Mutating a nanobody against a dTTP/UTP pyrophosphatase

Target, the dTTP/UTP pyrophosphatase from unclassified Candidatus Omnitrophota: MLIYLSSQSDRRKAILKNLKIKFRVVPSLYRERILPACSPRDLVLKHAFGKVRNASLPRTARYVLAADTLVWRQRFYGKPRSRAEAARMLRSLSGKVHEVHTGVVLWDRKRELFFAGHERTRVSFRKLSPKAIRDYLRSVNPLDKAGAYAIQEGPRIVKSIQGSYSNVVGLPQGVVRRLLKECRKRPMIKKRKQQREK

Starting nanobody (each chain is numbered sequentially): QVQLVESGGGLVQAGGSLRLSCGASGTSGTIVIMGWYRQASGKQRELVASISSRGRINYADSVKGRFTISRDNAKNTVYLQMNSLKPEDTAVYYCKALVFDGYTNRDYWGQGTQVTVSS

Modelled complex:
Amino acid sequence: MLIYLSSQSDRRKAILKNLKIKFRVVPSLYRERILPACSPRDLVLKHAFGKVRNASLPRTARYVLAADTLVWRQRFYGKPRSRAEAARMLRSLSGKVHEVHTGVVLWDRKRELFFAGHERTRVSFRKLSPKAIRDYLRSVNPLDKAGAYAIQEGPRIVKSIQGSYSNVVGLPQGVVRRLLKECRKRPMIKKRKQQREK
Amino acid sequence: QVQLVESGGGLVQAGGSLRLSCGASGTSGTIVIMGWYRQASGKQRELVASISSRGRINYADSVKGRFTISRDNAKNTVYLQMNSLKPEDTAVYYCKALVFDGYTNRDYWGQGTQVTVSS
């Protein structure tokens, strides 16, 4: 089973490699937009679906996987557009609990079936002084990271988590395994008389 | 609530033609596949033709070269042009839509339309 990953994230590539999943990276033309009225779950799933549907794929590609990760506390925290915005995000999350949401979509193009899953993880930040924020942002490129941080990089700013570490990194391993298992178990959608099902 | 409305069935002489249509309404999801199934008296329902939203088409072997499926995505409507009809094509023809709502794939069916081909 060869997976076409619609993601440029090095973190997601590393997670798939650790899962021993064969994959190839493909680009997507999908443009993510923050929709404030949308729930965190629905938004990350909408983005993941858009990424698989708009992936640039060879004709023979069968299985396409994408994910989207957002940080949420009272509002969405996407990728900061500047280091100044990154500092404001970290200040806003300092000493508080926020949620990391990831939506994952797997597309079986031969059967035209979609498998979707979502994971939520609660993350507690330490209280961050202005100096701690500056030091963190010198060590970590915030611009490609939702909420301006990565739990696996730089000085320790996360106090604790409740949920999945791999979700906070950017790809919940349990959801990926479940979707692949569900995908492998699904028969062809065409039914025959001998299956005894209406 | 998704609703599928079929039209275009009827009685036709062998060698004749019919065009079926099926309009879908009431969906908040993506209609991934639309298609036609048929059920002859005393037999199992079988696929006739399907078309995906990206244009992938599948035909049953028994209708290849005689039937043509097409889709109008703007109107959420699928058509089945049935040419060179045979008595063996006599059946109730059902429209089916596979809809992905962002979480789940769900099948929806129309009420069916009778096609009768006399010899």
């Amino acid at each position: 089973m060869l997976i076409y990953l619609s993601s440029q994230s090095d973190r997601r590539k590393a997670i798939l490699k650790n899962l021993k999943i064969k994959f190839r990276v493909v680009p997507s033309l999908y443009r993510e937009r923050i929709l404030p009225a949308c729930s965190p779950r629905d938004l990350v799933l909408k983005h993941a679906f858009g990424k698989v549907r708009n992936a640039s794929l060879p004709r023979t590609a069968r299985y396409v996987l994408a994910a989207d990760t957002l940080v949420w506390r009272q509002r969405f925290y996407g990728k900061p557009r500047s280091r100044a915005e990154a500092a404001r995000m970290l200040r806003s999350l300092s000493g508080k609990v926020h949620e990391v949401h990831t939506g994952v979509v797997l597309w079986d193009r031969k059967r035209e079936l979609f498998f979707a899953g979502h994971e939520r993880t609660r993350v507690s930040f330490r209280k961050l002084s202005p100096k701690a924020i500056r030091d963190y942002l010198r060590s970590v490129n915030p611009l490609d990271k939702a909420g301006a941080y990565a739990i696996q990089e730089g000085p320790r700013i996360v106090k604790s988590i409740q949920g999945s570490y791999s979700n906070v990194v950017g790809l919940p391993q349990g959801v990926v395994r479940r979707l692949l298992k569900e995908c492998r178990k699904r028969p062809m959608i065409k039914k025959r008389k001998q299956q005894r099902e209406k | 609530q998704v609703q599928l409305v079929e039209s275009g069935g009827g009685l036709v002489q062998a060698g004749g033609s019919l065009r079926l249509s099926c309009g879908a309404s009431g969906t908040s999801g993506t209609i991934v596949i639309m298609g036609w199934y048929r059920q002859a008296s005393g037999k199992q329902r079988e696929l006739v033709a399907s078309i995906s939203s990206r244009g992938r088409i599948n035909y049953a072997d028994s209708v290849k070269g005689r039937f043509t499926i097409s889709r109008d995505n703007a109107k959420n409507t699928v058509y089945l042009q049935m040419n060179s009809l045979k008595p063996e094509d006599t059946a109730v023809y059902y429209c089916k839509a596979l809809v992905f709502d962002g979480y789940t794939n769900r099948d929806y069916w129309g009420q069916g339309t009778q096609v009768t081909v006399s010899s």

All structures and outcomes here are computed predictions, untested by experiment.

1. What does Gly102→Leu in the binder's CDR3 do to the starting design? Prediction: the modelled interaction gets stronger, and this variant becomes the reference, the best design so far. Glycine only grazes the target's Leu45 and Ala116, whereas leucine packs against its helical residues Leu45, Lys46 and Phe49, probably covering nonpolar surface that glycine leaves bare. The binder also shifts, and its Tyr103 gains a hydrogen bond to the target's Asp42.

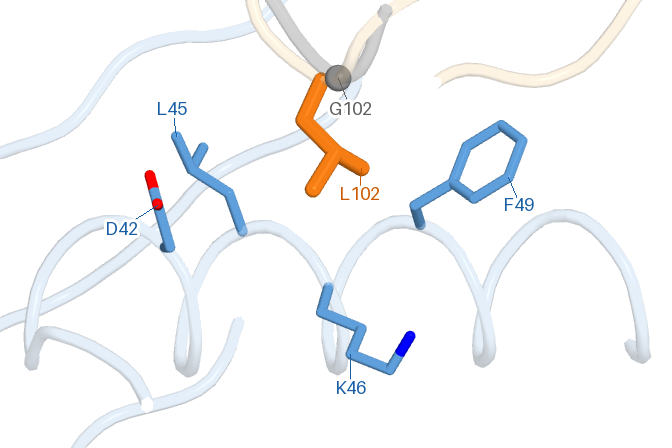
Gly102→Leu, with the old residue in gray, the new one in orange and the target's Asp42, Leu45, Lys46 and Phe49 in blue. Here and below, any dashes link polar atoms that lie close in one sampled model; the text goes by what most predictions agree on, which may be fewer bonds.

2. How does Arg54→Lys in CDR2 compare with the reference? Prediction: it scores far below and is dropped. The arginine packs against the target's Trp107 and forms a salt bridge with Glu112, despite the like charge of nearby Arg109. With lysine, no reliable binding arrangement emerges. Charge is conserved, so in this pose arginine's reach or flat guanidinium group may be what matters.

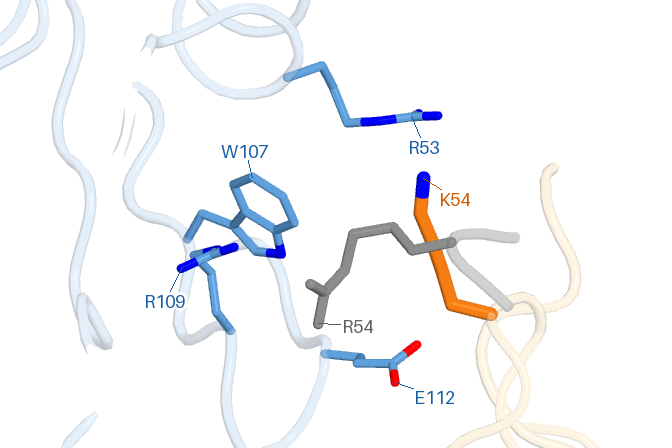
Arg54→Lys beside the target's Arg53, Trp107, Arg109 and Glu112.

3. What follows from Thr30→Trp + Arg54→His + Leu102→Met? Prediction: a large loss, leaving the reference unchanged. The binder's placement becomes uncertain. Tryptophan adds bulk where CDR1 meets the target's Phe49, histidine is shorter than the arginine that reaches Glu112, and methionine replaces the branched side chain lying on the target helix. Any of these could be responsible.

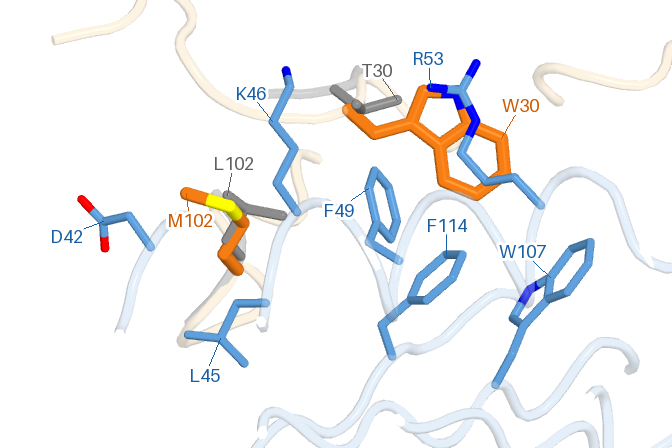
Leu102→Met and Thr30→Trp, with target residues including Leu45, Lys46 and Phe49.

4. How does the binder fare with Ser53→Asn + Leu98→Gln? Prediction: the pair is strongly deleterious and is discarded. In the reference, Ser53 in CDR2 hydrogen-bonds to the target's Arg53, while Leu98 in CDR3 only brushes Glu112 and Leu113. The variant has no dependable pose, and this step alone cannot separate the effects of the two new amides.

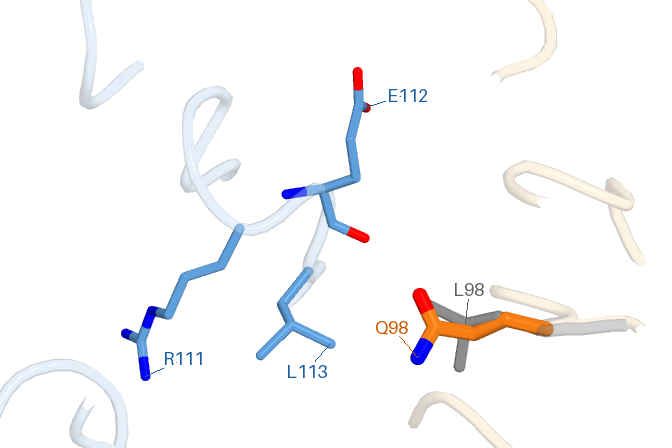
Leu98→Gln laid onto the reference pose, near the target's Arg111, Glu112 and Leu113.

5. What is the effect of Ser53→Asp + Tyr103→Lys? Prediction: roughly neutral, so the reference stays. Aspartate turns the hydrogen bond with the target's Arg53 into a salt bridge. Lysine merely skims the target's Arg41, giving up tyrosine's packing on Arg41 and Leu45 and its bond to Asp42. As the pose shifts, the binder's Arg54 leaves Trp107, Arg109 and Glu112 for the target's Arg53, and its Leu98 packs against Glu112. Gains and losses may be cancelling.

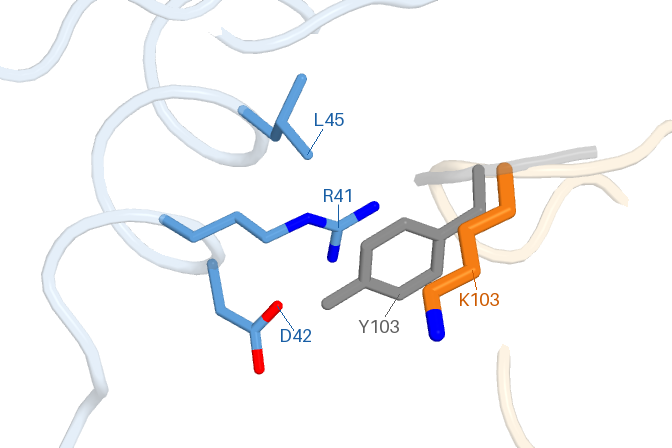
Tyr103→Lys beside the target's Arg41, Asp42 and Leu45.

6. What does Ser53→Asn do by itself? Prediction: it is far inferior by the score and is not kept. Serine's hydrogen bond to the target's Arg53 gives way to an unresolved pose, so this mutation could suffice to explain step 4. Size alone is an unlikely cause, since the similarly sized aspartate is accommodated in step 5. Perhaps a side chain larger than serine needs a negative charge to suit that arginine.

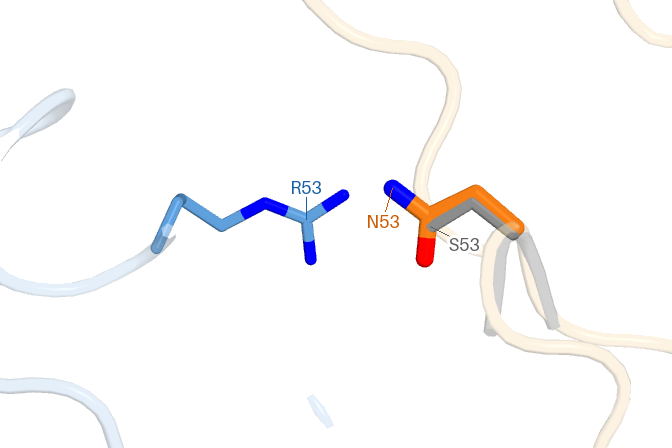
Ser53→Asn laid onto the reference pose, next to the target's Arg53.

7. Where does Val32→Thr in CDR1 stand against the reference? Prediction: the modelled interaction gets weaker, and valine stays. Valine packs against the target's strand residues Glu112 and Phe114, while the threonine variant cannot be placed with confidence. The two side chains have nearly the same shape, which suggests that a hydroxyl is a poor substitute for a methyl group on this surface.

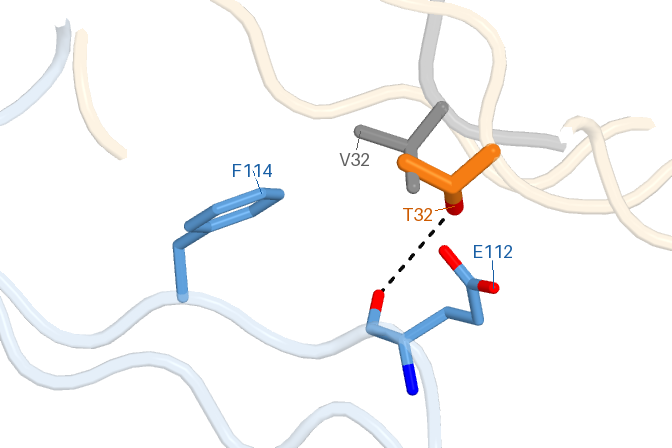
Val32→Thr beside the target's Glu112 and Phe114.

8. What comes of Ile33→Leu + Ser53→Pro + Leu98→Phe? Prediction: the variant falls far below the reference and is set aside. No convincing complex emerges. Leucine reshapes a side chain that packs on the target's Glu112, proline removes the hydroxyl available to the target's Arg53, and phenylalanine brings a ring close to Glu112 and Leu113. Their separate costs are unknown.

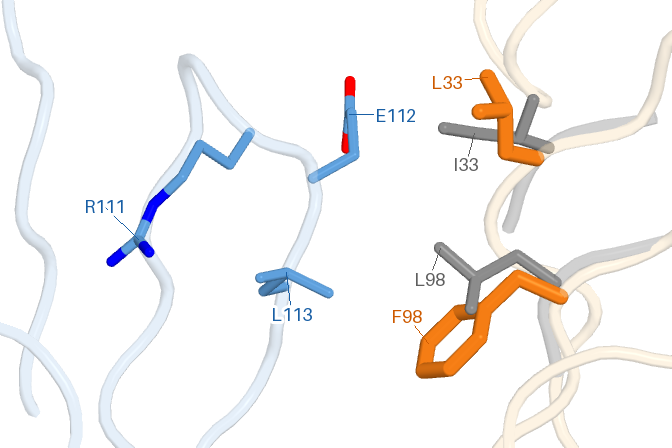
Leu98→Phe and Ile33→Leu laid onto the reference pose, near the target's Arg111, Glu112 and Leu113.

9. How does Thr30→Asn + Ser52→Tyr + Asn105→Trp perform? Prediction: it is markedly deleterious, and the reference stands. Beforehand, the binder's Thr30 rests on the target's Phe49 and its Ser52 on Glu112, while its Asn105 packs on Leu113 and Phe114 and hydrogen-bonds to the Phe114 backbone. Afterwards the pose is uncertain. Two large aromatics may crowd the target strand, though no mutation is isolated.

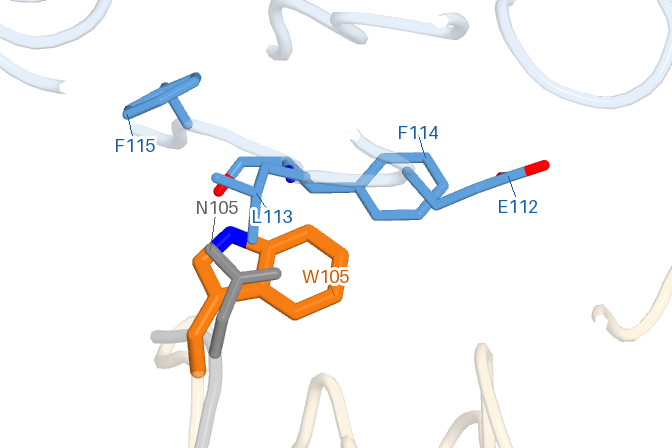
Asn105→Trp laid onto the reference pose, along the target's Glu112, Leu113, Phe114 and Phe115.

10. What happens with Val32→Ile + Leu98→Gln? Prediction: a gain, and both mutations enter the reference. Isoleucine keeps valine's packing on the target's Glu112 and Phe114 with a larger nonpolar side chain. Glutamine replaces a glancing contact with a hydrogen bond to the Glu112 backbone, which leucine's side chain cannot make. The pose shifts, and the binder's Phe100 loses contact with the target's Ala116. Either mutation may contribute, and glutamine's presence here further implicates Ser53→Asn in step 4.

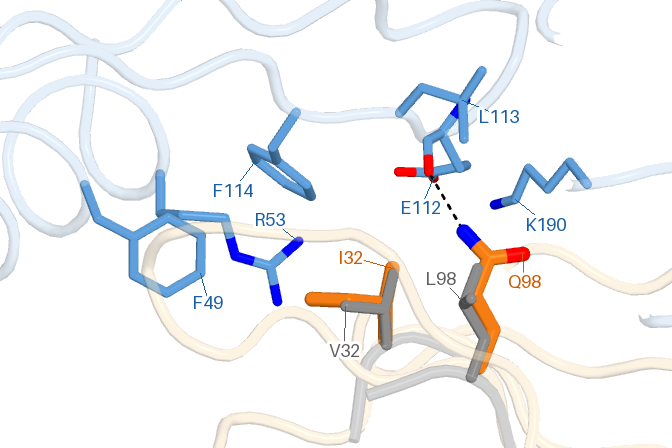
Val32→Ile and Leu98→Gln, with target residues including Phe49, Glu112, Leu113 and Phe114.

11. How does Ile33→Val + Arg54→Lys + Thr104→Arg compare? Prediction: it is superior by the score, and all three are carried forward. Valine still packs on the target's Glu112, and neither residue at binder position 104 makes a lasting contact. In the current reference, the binder's Arg54 lies against the target's Arg53 and hydrogen-bonds to its backbone, despite their like charges. Lysine does the same, and this different role may explain the contrast with step 2. A shift in pose brings the binder's Ile32 onto the target's Phe49, but no single mutation can be credited.

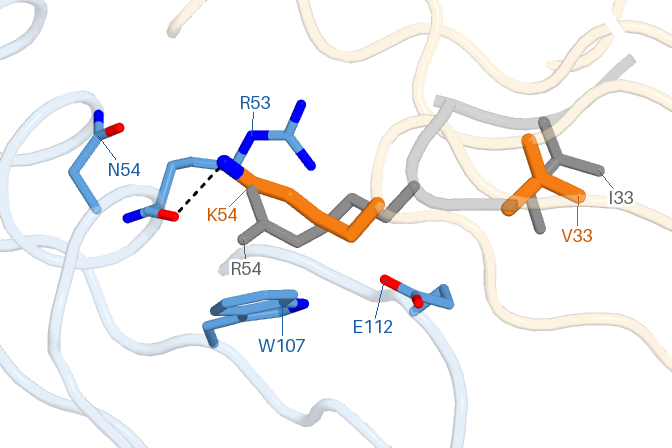
Arg54→Lys and Ile33→Val near the target's Arg53, Asn54, Trp107 and Glu112.

12. What is the result of Thr30→Ile + Leu102→Gly? Prediction: the modelled interaction gets much weaker, so neither is kept. Isoleucine packs on the target's Phe49 as threonine does. Glycine gives up leucine's packing on Leu45, Lys46 and Phe49, retaining only faint contact with Leu45 and Ala116. The binder's Ile32 also leaves Phe49, and its Arg56 loses a salt bridge to the target's Glu112. Given step 1, losing leucine is the likelier cause.

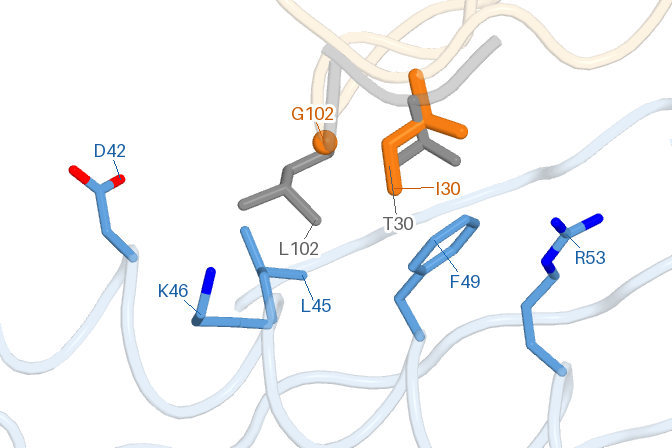
Leu102→Gly and Thr30→Ile, with target residues including Leu45, Lys46 and Phe49.

13. What does Ile32→Gly + Tyr103→Phe + Asn105→His do? Prediction: a steep loss, and the reference is retained. The variant finds no trustworthy pose. Glycine removes a side chain spanning the target's Phe49, Glu112 and Phe114, phenylalanine lacks the hydroxyl for bonding to Asp42, and histidine alters the residue bonded to the Phe114 backbone. The damage cannot be apportioned among them.

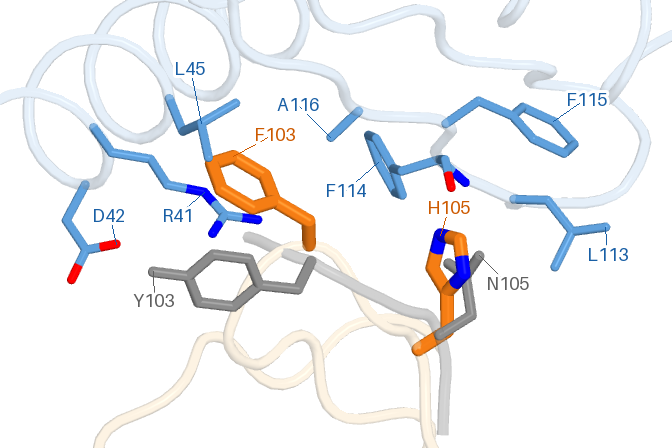
Tyr103→Phe and Asn105→His laid onto the reference pose, with target residues including Arg41, Asp42, Leu113 and Phe114.

14. How does the binder respond to Ser52→Tyr + Phe100→Leu + Asn105→Gln? Prediction: it scores far below the reference, which stays. Its position on the target is again uncertain. Tyrosine adds bulk where serine just reaches the target's Glu112, leucine removes the ring packed against Phe49 and Phe114, and glutamine's extra length may misplace the amide that bonds to the Phe114 backbone. Each is a plausible cause.

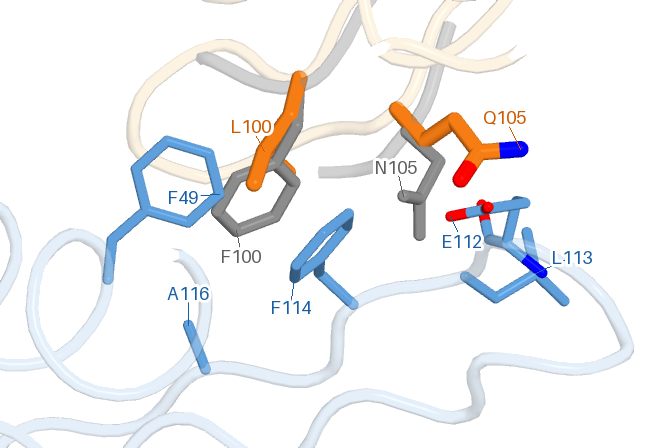
Asn105→Gln and Phe100→Leu laid onto the reference pose, with target residues including Phe49, Leu113 and Phe114.

15. What about Phe100→Val alone? Prediction: it is strongly deleterious, and phenylalanine stays. The ring packs against the target's Phe49 and Phe114, and with valine no credible pose remains. Nonpolar character alone appears insufficient here. A large aromatic side chain seems to be needed, which also fits the leucine variant in step 14.

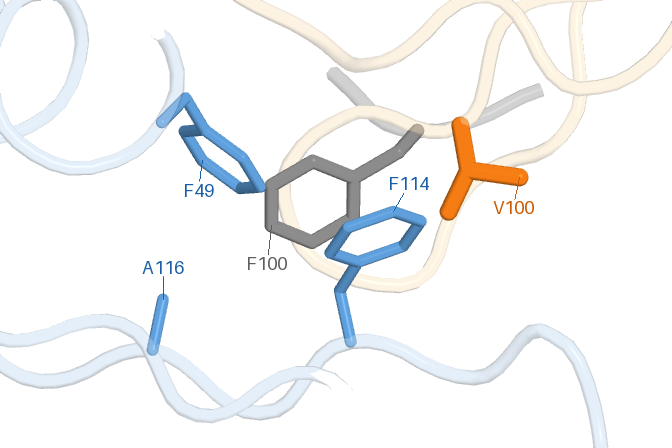
Phe100→Val beside the target's Phe49, Phe114 and Ala116.

The best design is the reference from step 11, which scores far above the start and has a confidently predicted interface. It carries Val32→Ile + Ile33→Val + Arg54→Lys + Leu98→Gln + Gly102→Leu + Thr104→Arg.

Final nanobody: QVQLVESGGGLVQAGGSLRLSCGASGTSGTIIVMGWYRQASGKQRELVASISSKGRINYADSVKGRFTISRDNAKNTVYLQMNSLKPEDTAVYYCKAQVFDLYRNRDYWGQGTQVTVSS

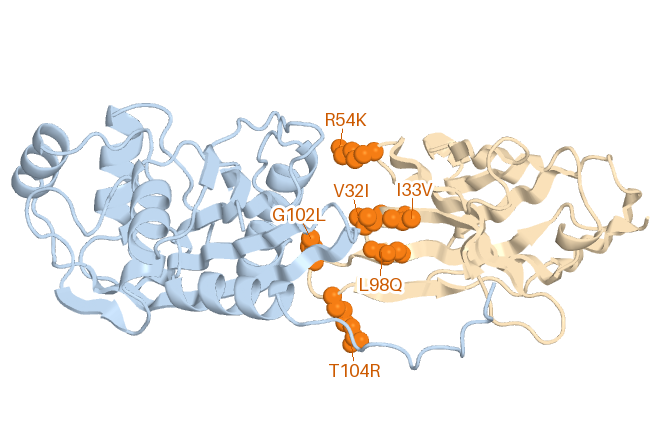
The final complex, with the target in pale blue, the binder in pale orange and the side chains that differ from the start as orange spheres.

Against this target, the predictions favor nonpolar cover for the patch formed by its Leu45, Phe49 and Phe114. In the binder, that means an aromatic ring at 100, leucine at 102 and a branched hydrocarbon at 32, with Thr30 also resting on Phe49.

Around that patch, the favored design places polar groups on specific partners. The binder's Gln98 and Asn105 bond to the backbone of the target's Glu112 and Phe114, its Tyr103 to Asp42, its Ser53 to Arg53, and its Arg56 forms a salt bridge with Glu112. The choice between arginine and lysine at 54 appears to depend on the pose and accompanying mutations.

The predictions most clearly disfavor valine at binder position 100, threonine at 32, asparagine at 53 and glycine at 102. Tyrosine at 52 and replacements for Asn105 also call for caution, although they appear only in combination with other mutations.